Ranked antibody Fv variants against a TusA family sulfurtransferase

The target was a sulfurtransferase of the TusA family from Acetobacteraceae. The site comprised a face of its β-sheet, an adjoining helix and nearby loops, including the N-terminal segment.

Target sequence: MLKSMSDQPDQQLDIRSETCPMTFVRTRLKLDRMAKGELLEVLYAGEEPARNLPKTATEQGHAVILHEEGRLIIRKG

Starting Fv: VH: QVQLVQSGAEVKKPGASVKVSCKASGYTFTRRTTHWVRQAPGQGLEWMGYIYPLYGSTKYNEKFKGKATMTSDTSASTAYMELSSLRSDDTAVYYCARFPFTLLRFDYWGQGTTVTVSS VL: DIVMTQSPSTLSASVGDRVTITCKASQSVFTSLAWYQQKPGKAPKLLISDASSLASGVPSRFSGSGSGTEFTLTISSLQPDDFATYFCQQLAIMPFTFGQGTKLEIK

Here is the predicted structure of the unmutated complex.
């Protein structure tokens, strides 16, 4: 049985080397290009993106389905 | 066919601990989060948190931090939840549920494990 | 935490009736809302996801609508198998909170 893309997020974004505002900007730009229902995995570093990325994604109509230290999975709304 | 099978009912005294198991089959256990939900007698549903077996990582509802500990055994496709320092108000049915990453829902649930804490 | 409030808490109806249950969120969850049916002694069963998408195997008499803060579950023609407790749940942001439930009883 071949491993399918449904076992992984549809898009991945590594912003561990970024700081505000680029963490928000890059995440928003990525989500803006995605189709409704697609999953974005975001790798980040630091407390500011940990606090703010889930908040801004939710405010923009997306859902935060996984939030762990250094990792988010966002479902495009 | 996706299935979640939980361990049997438990009766405990105050101060004890209990560990509930949830064995998954029919899907890739490590690639999904397993969530735990509490239902006290005659009450509604309360989300407790999840475990993500791929990374061995967890997220807890703040209400249950220090009470619940969620772990998994990937070789057995089994999630566990341990409740410590049991009190009578921990008496409830505890469910495990699968969260499919592509859809916002708990699509498959275990049958529930009744934990009774008698004072 | 997002508070989900259902109304009514209890609803009495007869077979064949049209039934509507509402769920209000304390802040916008857009369409990230699911509905569940629960019978005594059983686990909840998924009915609807994304506010309006019917889950596989769920009869078409069930429908969901709404977005933002206000949602409805409708049963167009009540059947005997539909007497149960119904819960909404938001899945926009953790903790994934549930409404308090609506018990649908036979009149």
């Amino acid at each position: 049985m071949l491993k399918s893309m449904s076992d992984q997020p549809d898009q991945q974004l590594d912003i561990r080397s970024e700081t505000c505002p680029m963490t928000f900007v890059r995440t928003r730009l990525k989500l803006d290009r995605m189709a409704k229902g697609e999953l974005l995995e975001v790798l980040y570093a630091g407390e500011e993106p940990a606090r703010n990325l889930p908040k801004t994604a939710t405010e923009q109509g997306h859902a935060v389905i996984l939030h762990e230290e250094g990792r988010l999975i966002i479902r495009k709304g | 066919q996706v299935q979640l099978v939980q361990s049997g009912a438990e009766v405990k005294k105050p101060g004890a601990s209990v560990k509930v198991s949830c064995k998954a089959s029919g899907y890739t256990f490590t690639r999904r989060t397993t969530h735990w939900v509490r239902q006290a007698p005659g009450q509604g549903l309360e989300w407790m948190g999840y475990i993500y077996p791929l990374y061995g990582s967890t997220k807890y509802n703040e209400k249950f931090k220090g009470k619940a500990t969620m772990t998994s055994d990937t070789s057995a496709s089994t999630a566990y939840m341990e409740l410590s320092s049991l009190r009578s108000d921990d008496t409830a049915v505890y469910y495990c549920a699968r969260f499919p990453f592509t859809l916002l829902r708990f699509d498959y649930w275990g049958q529930g494990t009744t934990v009774t804490v008698s004072s | 935490d997002i508070v989900m409030t259902q109304s009514p808490s209890t609803l009495s109806a007869s077979v064949g009736d049209r039934v509507t249950i509402t769920c209000k969120a304390s802040q916008s969850v857009f369409t990230s809302l699911a509905w569940y049916q629960q019978k005594p002694g059983k686990a909840p069963k998924l009915l609807i996801s994304d506010a309006s998408s019917l889950a596989s195997g769920v009869p078409s008499r069930f429908s969901g609508s709404g977005s933002g803060t206000e949602f409805t579950l409708t049963i167009s023609s009540l059947q005997p198998d539909d007497f149960a407790t119904y819960f909404c749940q938001q899945l926009a942001i953790m903790p994934f909170t549930f409404g308090q439930g609506t018990k649908l009883e036979i009149k």

All structures and binding outcomes were computational estimates, and none was measured. Binder residues are marked HC (heavy chain) or LC (light chain) and numbered sequentially along each chain; unmarked residues belong to the target. Each variant was compared with the baseline, the best design up to that point, and only improvements were carried forward.

In the HC Arg32 to Tyr variant, predicted binding was stronger than in the starting design. This CDR-H1 position traded a salt bridge with Asp7 for faint contact with Met5 and Asp7. New backbone hydrogen bonds from HC Phe101 to Asp7 and HC Thr102 to Arg75 may have outweighed that loss. The variant became the baseline.

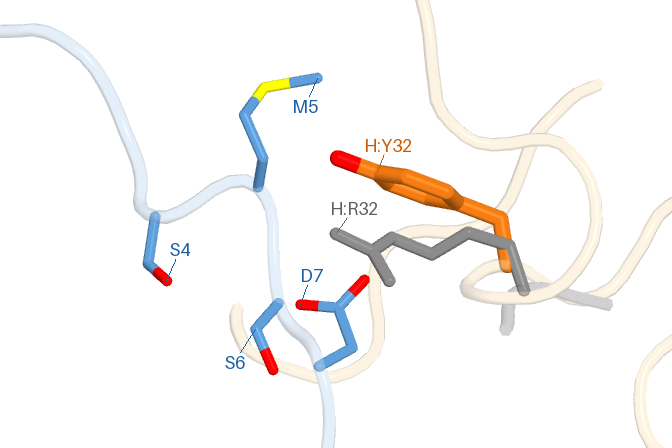
HC Arg32 (gray) to Tyr (orange), with target Ser4, Met5, Ser6 and Asp7 in blue. Each close-up shows one of several predicted models, with close polar atoms joined by dashes; the description keeps to bonds found in a majority of the models.

Predicted affinity for HC Pro100 to Asp, in CDR-H3, was severely compromised. The proline had grazed Asp7, and the variant could not be placed reliably on the target. Repulsion between carboxylates was a possible cause, at least in this version of the loop.

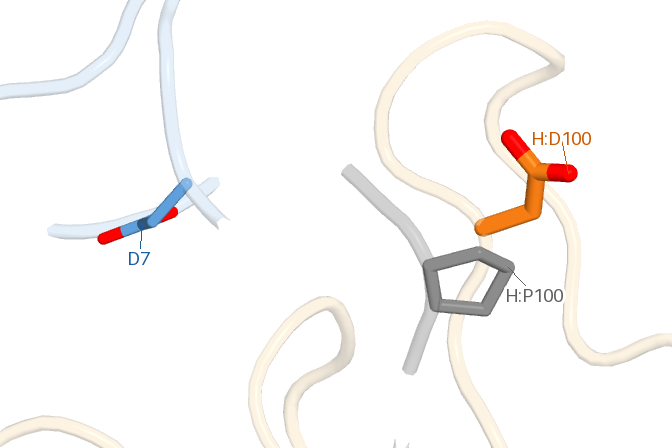
HC Pro100 to Asp, with target Asp7.

With HC Tyr52 to Asn, in CDR-H2, the modelled association seemed to hold. Ring packing against Leu66 gave way to contact with Met5 and a hydrogen bond to Glu68, which perhaps compensated. HC Phe101 also exchanged its Asp7 and Ile73 contacts for Met5.

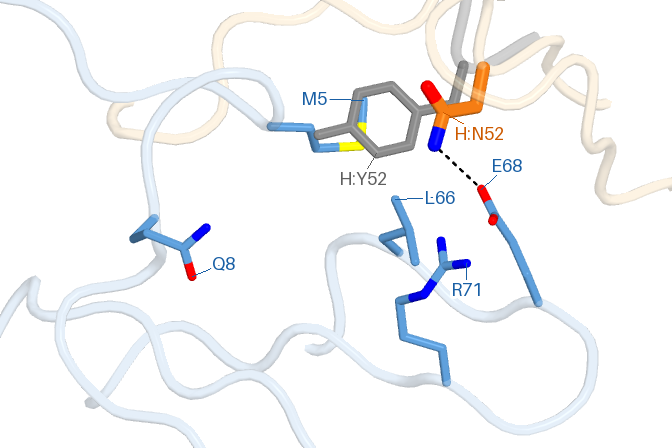
HC Tyr52 to Asn, with target Met5, Leu66 and Glu68.

The HC Leu54 to Lys variant was predicted to bind more strongly and became the baseline. Leucine had no consistent partner at this CDR-H2 position, whereas lysine formed a salt bridge with Asp7. Its length and positive charge probably suited this polar stretch of the target.

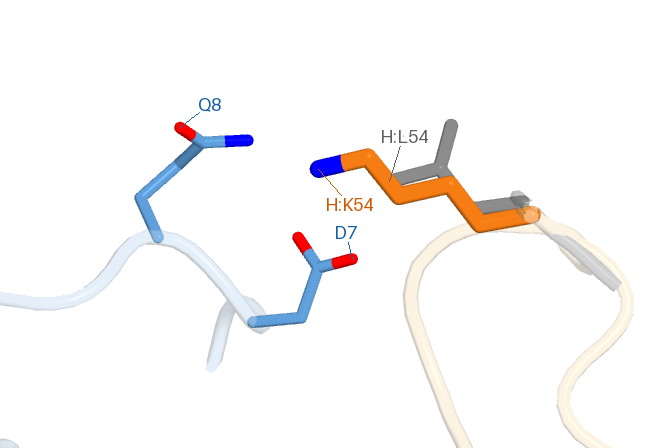
HC Leu54 to Lys, with target Asp7 and Gln8.

For HC Tyr52 to Leu, computed affinity fell sharply. Leucine only brushed Leu66, where the ring had packed, and HC Tyr55 lost contact with Arg71. Unlike asparagine, leucine could offer no side-chain hydrogen bond in return, which may explain the difference.

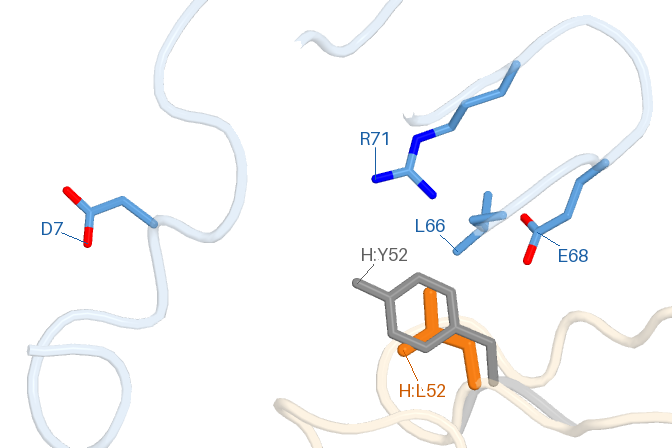
HC Tyr52 to Leu, with target Leu66, Glu68 and Arg71.

With HC Pro100 to Gly, the modelled association seemed to improve. Proline's packing against Met5 disappeared, but HC Tyr32 settled against Asp7, and backbone hydrogen bonds joined HC Arg31 to Gln8 and HC Phe101 to Asp7. A more flexible loop may have accommodated the target's N-terminal segment better. Glycine was carried forward.

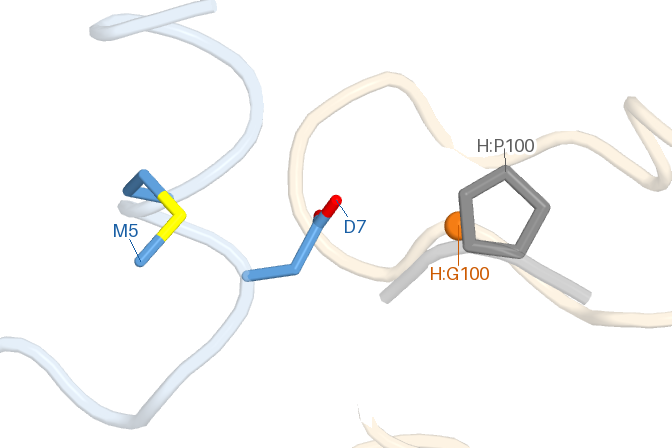
HC Pro100 to Gly, with target Met5 and Asp7.

In the variant combining HC Tyr50 to Leu, HC Tyr55 to Val and HC Ser57 to Thr, predicted binding was far weaker. The original CDR-H2 residues had packed against Leu66, Arg71 and Glu68, with hydrogen bonds to Glu68 and the His67 backbone. No dependable complex emerged, and the loss could not be assigned to one replacement.

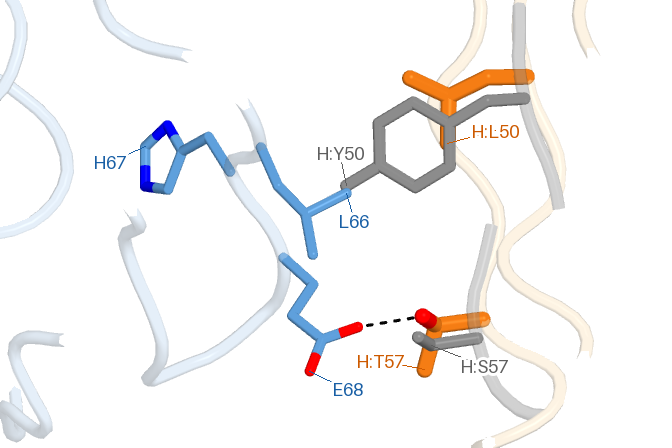
HC Tyr50 to Leu and HC Ser57 to Thr, with target Leu66, His67 and Glu68.

Expected affinity for HC Tyr55 to Trp was greatly reduced. Tyrosine had lain against Arg71, while the variant's binding geometry was uncertain. The larger indole may not have fitted there.

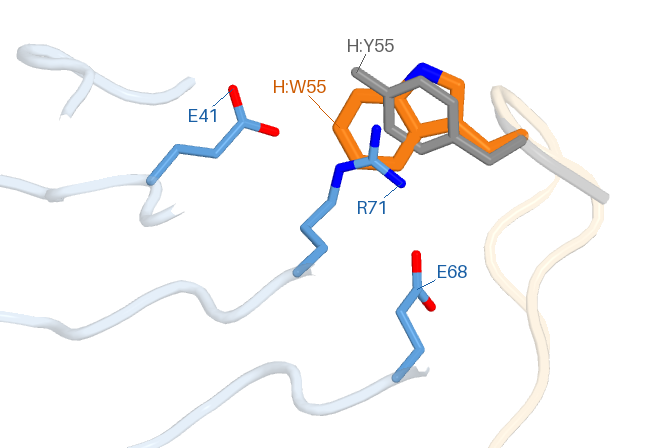
HC Tyr55 to Trp, overlaid on the baseline pose, with target Glu41, Glu68 and Arg71.

With HC Leu104 to Ile, in CDR-H3, the computed association seemed to deteriorate. The side chain kept Arg75 as a partner but shifted from Ala63 to Ile65. Branching nearer the backbone may have constrained the loop, although the contacts gave no clear explanation.

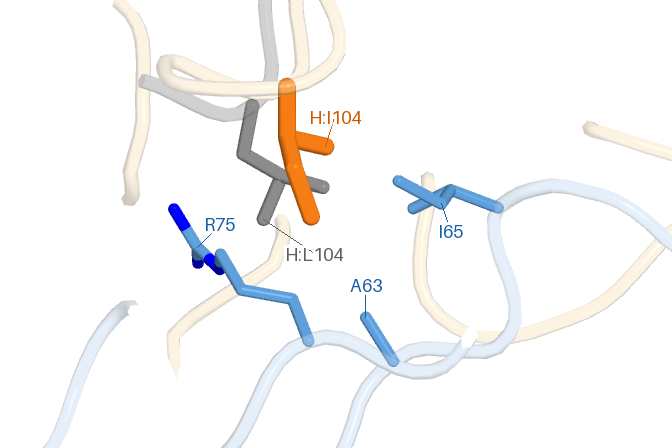
HC Leu104 to Ile, with target Ala63, Ile65 and Arg75.

In the HC Lys54 to Gln variant, predicted binding was weaker. Lysine hydrogen-bonded to Gln8 in this baseline, but the shorter, neutral glutamine scarcely reached it. The backbone hydrogen bond from HC Arg31 to Gln8 was also lost.

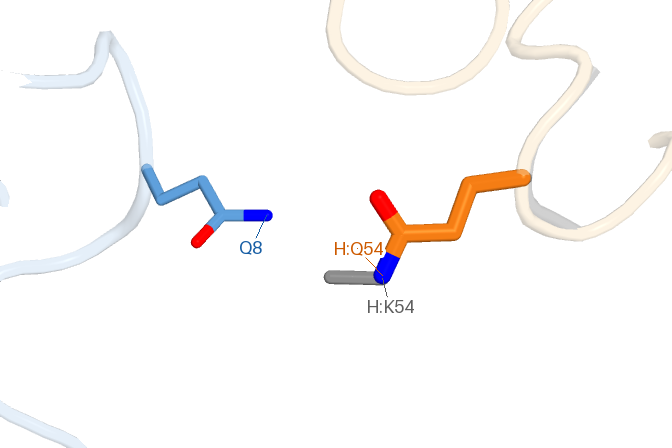
HC Lys54 to Gln, with target Gln8.

For HC Tyr50 to Lys with HC Lys59 to Glu and LC Phe96 to Ile, predicted affinity was heavily compromised. HC Tyr50 had engaged Leu66 through Glu68, HC Lys59 had rested on His67, and LC Phe96 in CDR-L3 had skimmed Val64 and Ile65. The variant had no trustworthy placement, and the individual effects remained unresolved.

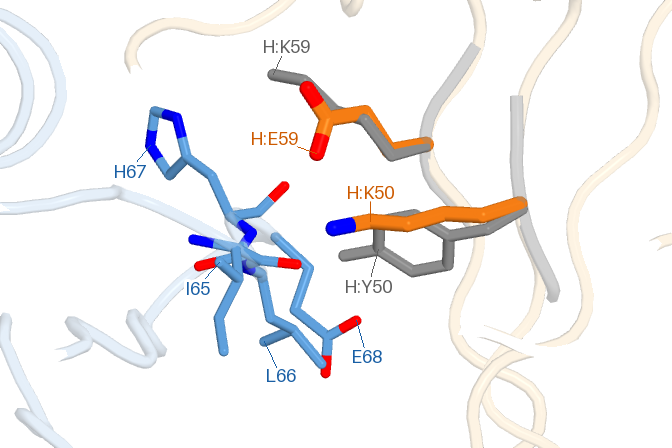
HC Tyr50 to Lys and HC Lys59 to Glu, overlaid on the baseline pose, with target Ile65 through Glu68.

With HC Thr58 to Gln, the modelled association appeared unchanged. This CDR-H2 threonine had only marginal contact with Glu68, and glutamine found no lasting partner, consistent with a peripheral position.

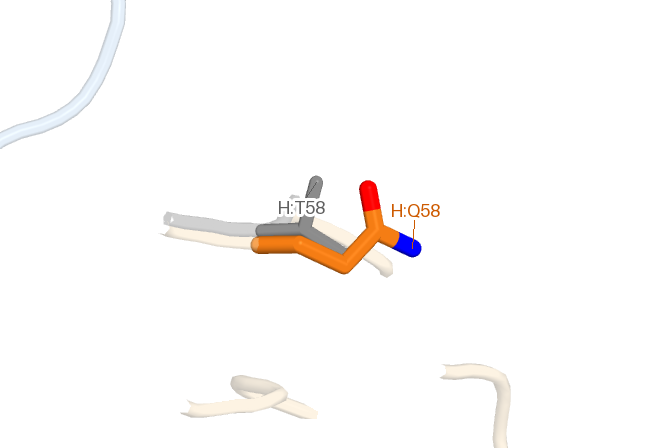
HC Thr58 to Gln, with no target residue near enough to draw.

The HC Lys54 to Leu variant was predicted to bind far more weakly. Restoring the starting residue removed the hydrogen bond to Gln8 and left a nonpolar group beside it. Together with the glutamine result, this suggested a preference for a long, positively charged donor.

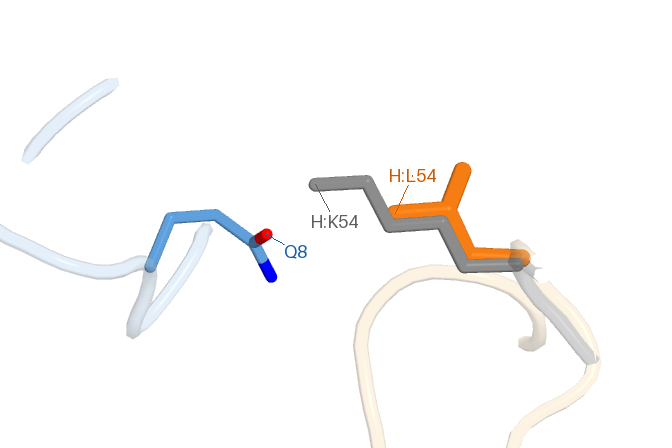
HC Lys54 to Leu, with target Gln8.

Computed affinity for the combination of HC Ser57 to Phe, HC Leu104 to Ile and LC Phe30 to Leu was much lower. The original residues had contacted, respectively, Glu68, Ala63 and Arg75, and Glu59 through Gly61. Phenylalanine could not reproduce serine's hydrogen bond, but with simultaneous changes and no reliable structure, the cause was uncertain.

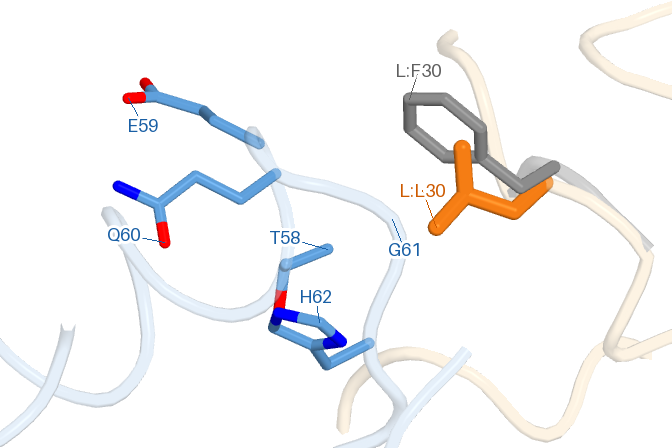
LC Phe30 to Leu, overlaid on the baseline pose, with target Thr58 through His62.

With HC Gly100 to Asp, HC Leu104 to Gly and LC Phe30 to Gly, the modelled association seemed to improve, and all three entered the baseline. The new glycines gave up side-chain packing, retaining slight contact with Arg75 and Gly61, respectively. HC Asp100 lightly touched Ser6, while HC Arg31 left Gln8 to pack against Met5 and form a salt bridge with Asp7. That rearrangement may have contributed, but no single replacement could be credited. The earlier poor result with HC Asp100 suggested that its effect depended on the surrounding sequence.

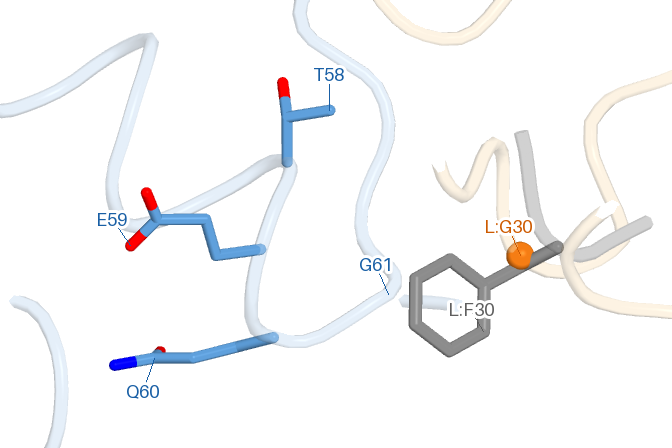
LC Phe30 to Gly, with target Thr58 through Gly61.

In the HC Tyr32 to Trp variant, predicted binding was about as strong as in the baseline. Tryptophan kept the Ser6 contact, added Met5 and hydrogen-bonded to the Ser4 backbone. Loss of the hydrogen bonds from HC Thr102 to Ser6 and HC Leu103 to Arg75 may have cancelled these gains, and tyrosine stayed.

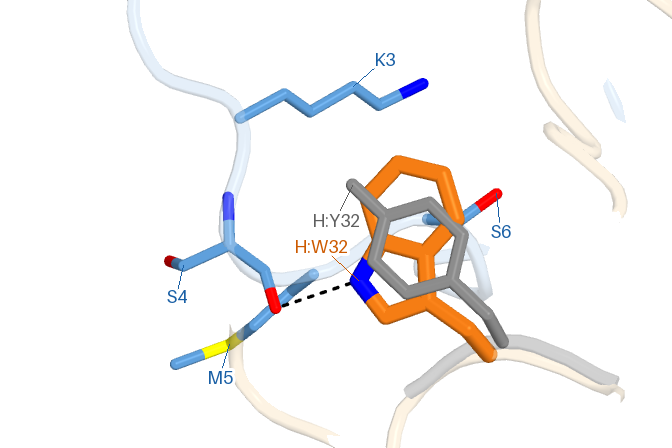
HC Tyr32 to Trp, with target Lys3 through Ser6.

Expected affinity for HC Lys59 to Leu was essentially unaltered. Both side chains only grazed His67, so the charge at this CDR-H2 position appeared dispensable.

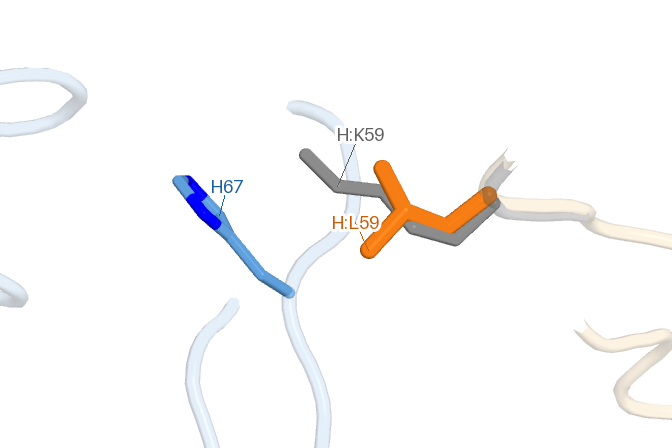
HC Lys59 to Leu, with target His67.

With HC Phe99 to Val, the computed association seemed to deteriorate markedly. The CDR-H3 ring had packed against Ile65, whereas valine merely brushed Ser6. HC Tyr50 lost its packing with Leu66, and CDR-H3 lost hydrogen bonds to Ser6 and Arg75, suggesting that the ring both covered hydrophobic surface and supported its neighbors.

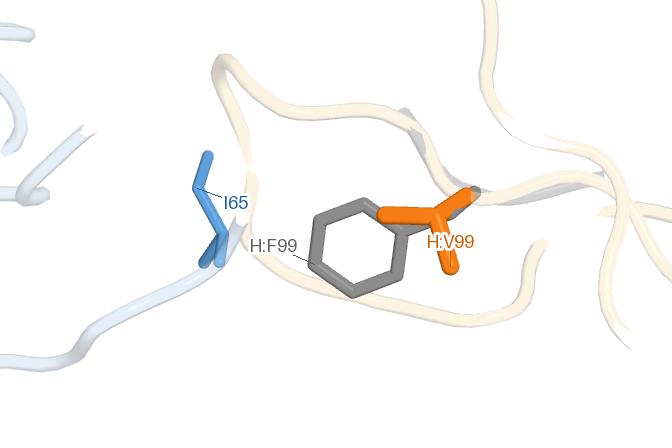
HC Phe99 to Val, with target Ile65.

The best design overall carried HC Tyr32, HC Lys54, HC Asp100, HC Gly104 and LC Gly30. Its predicted binding was far stronger than that of the starting Fv, and its interface was modelled with confidence.

Final Fv: VH: QVQLVQSGAEVKKPGASVKVSCKASGYTFTRYTTHWVRQAPGQGLEWMGYIYPKYGSTKYNEKFKGKATMTSDTSASTAYMELSSLRSDDTAVYYCARFDFTLGRFDYWGQGTTVTVSS VL: DIVMTQSPSTLSASVGDRVTITCKASQSVGTSLAWYQQKPGKAPKLLISDASSLASGVPSRFSGSGSGTEFTLTISSLQPDDFATYFCQQLAIMPFTFGQGTKLEIK

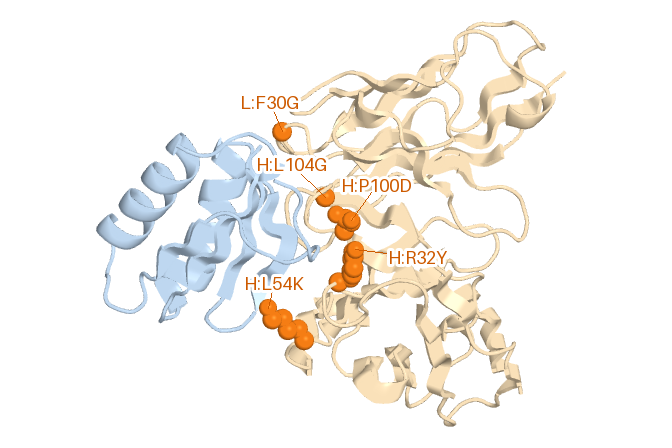
The final complex, with the target pale blue, the binder pale orange and side chains that differ from the start as orange spheres.

The predictions favored aromatic side chains over the target's strands: HC Phe99 and HC Phe101 on Ile65, HC Tyr50 and HC Tyr52 on Leu66, and HC Tyr55 on Arg71. Around the N-terminal segment, they favored HC Tyr32 against Ser6 and a positive HC Lys54, which shared Asp7 with HC Arg31. The small polar HC Ser57 at Glu68, the acidic LC Asp50 at Arg75 and the hydrophobic LC Ile93 and LC Met94 on the helix and strand extended the interface, although none was varied alone.

Replacements to avoid, according to the predictions, were valine at HC 99, leucine at HC 52, tryptophan at HC 55, isoleucine at HC 104, and leucine or glutamine at HC 54. HC 58 and HC 59 tolerated the single changes tried, whereas aspartate at HC 100 was favored only in a design that also had glycines at HC 104 and LC 30.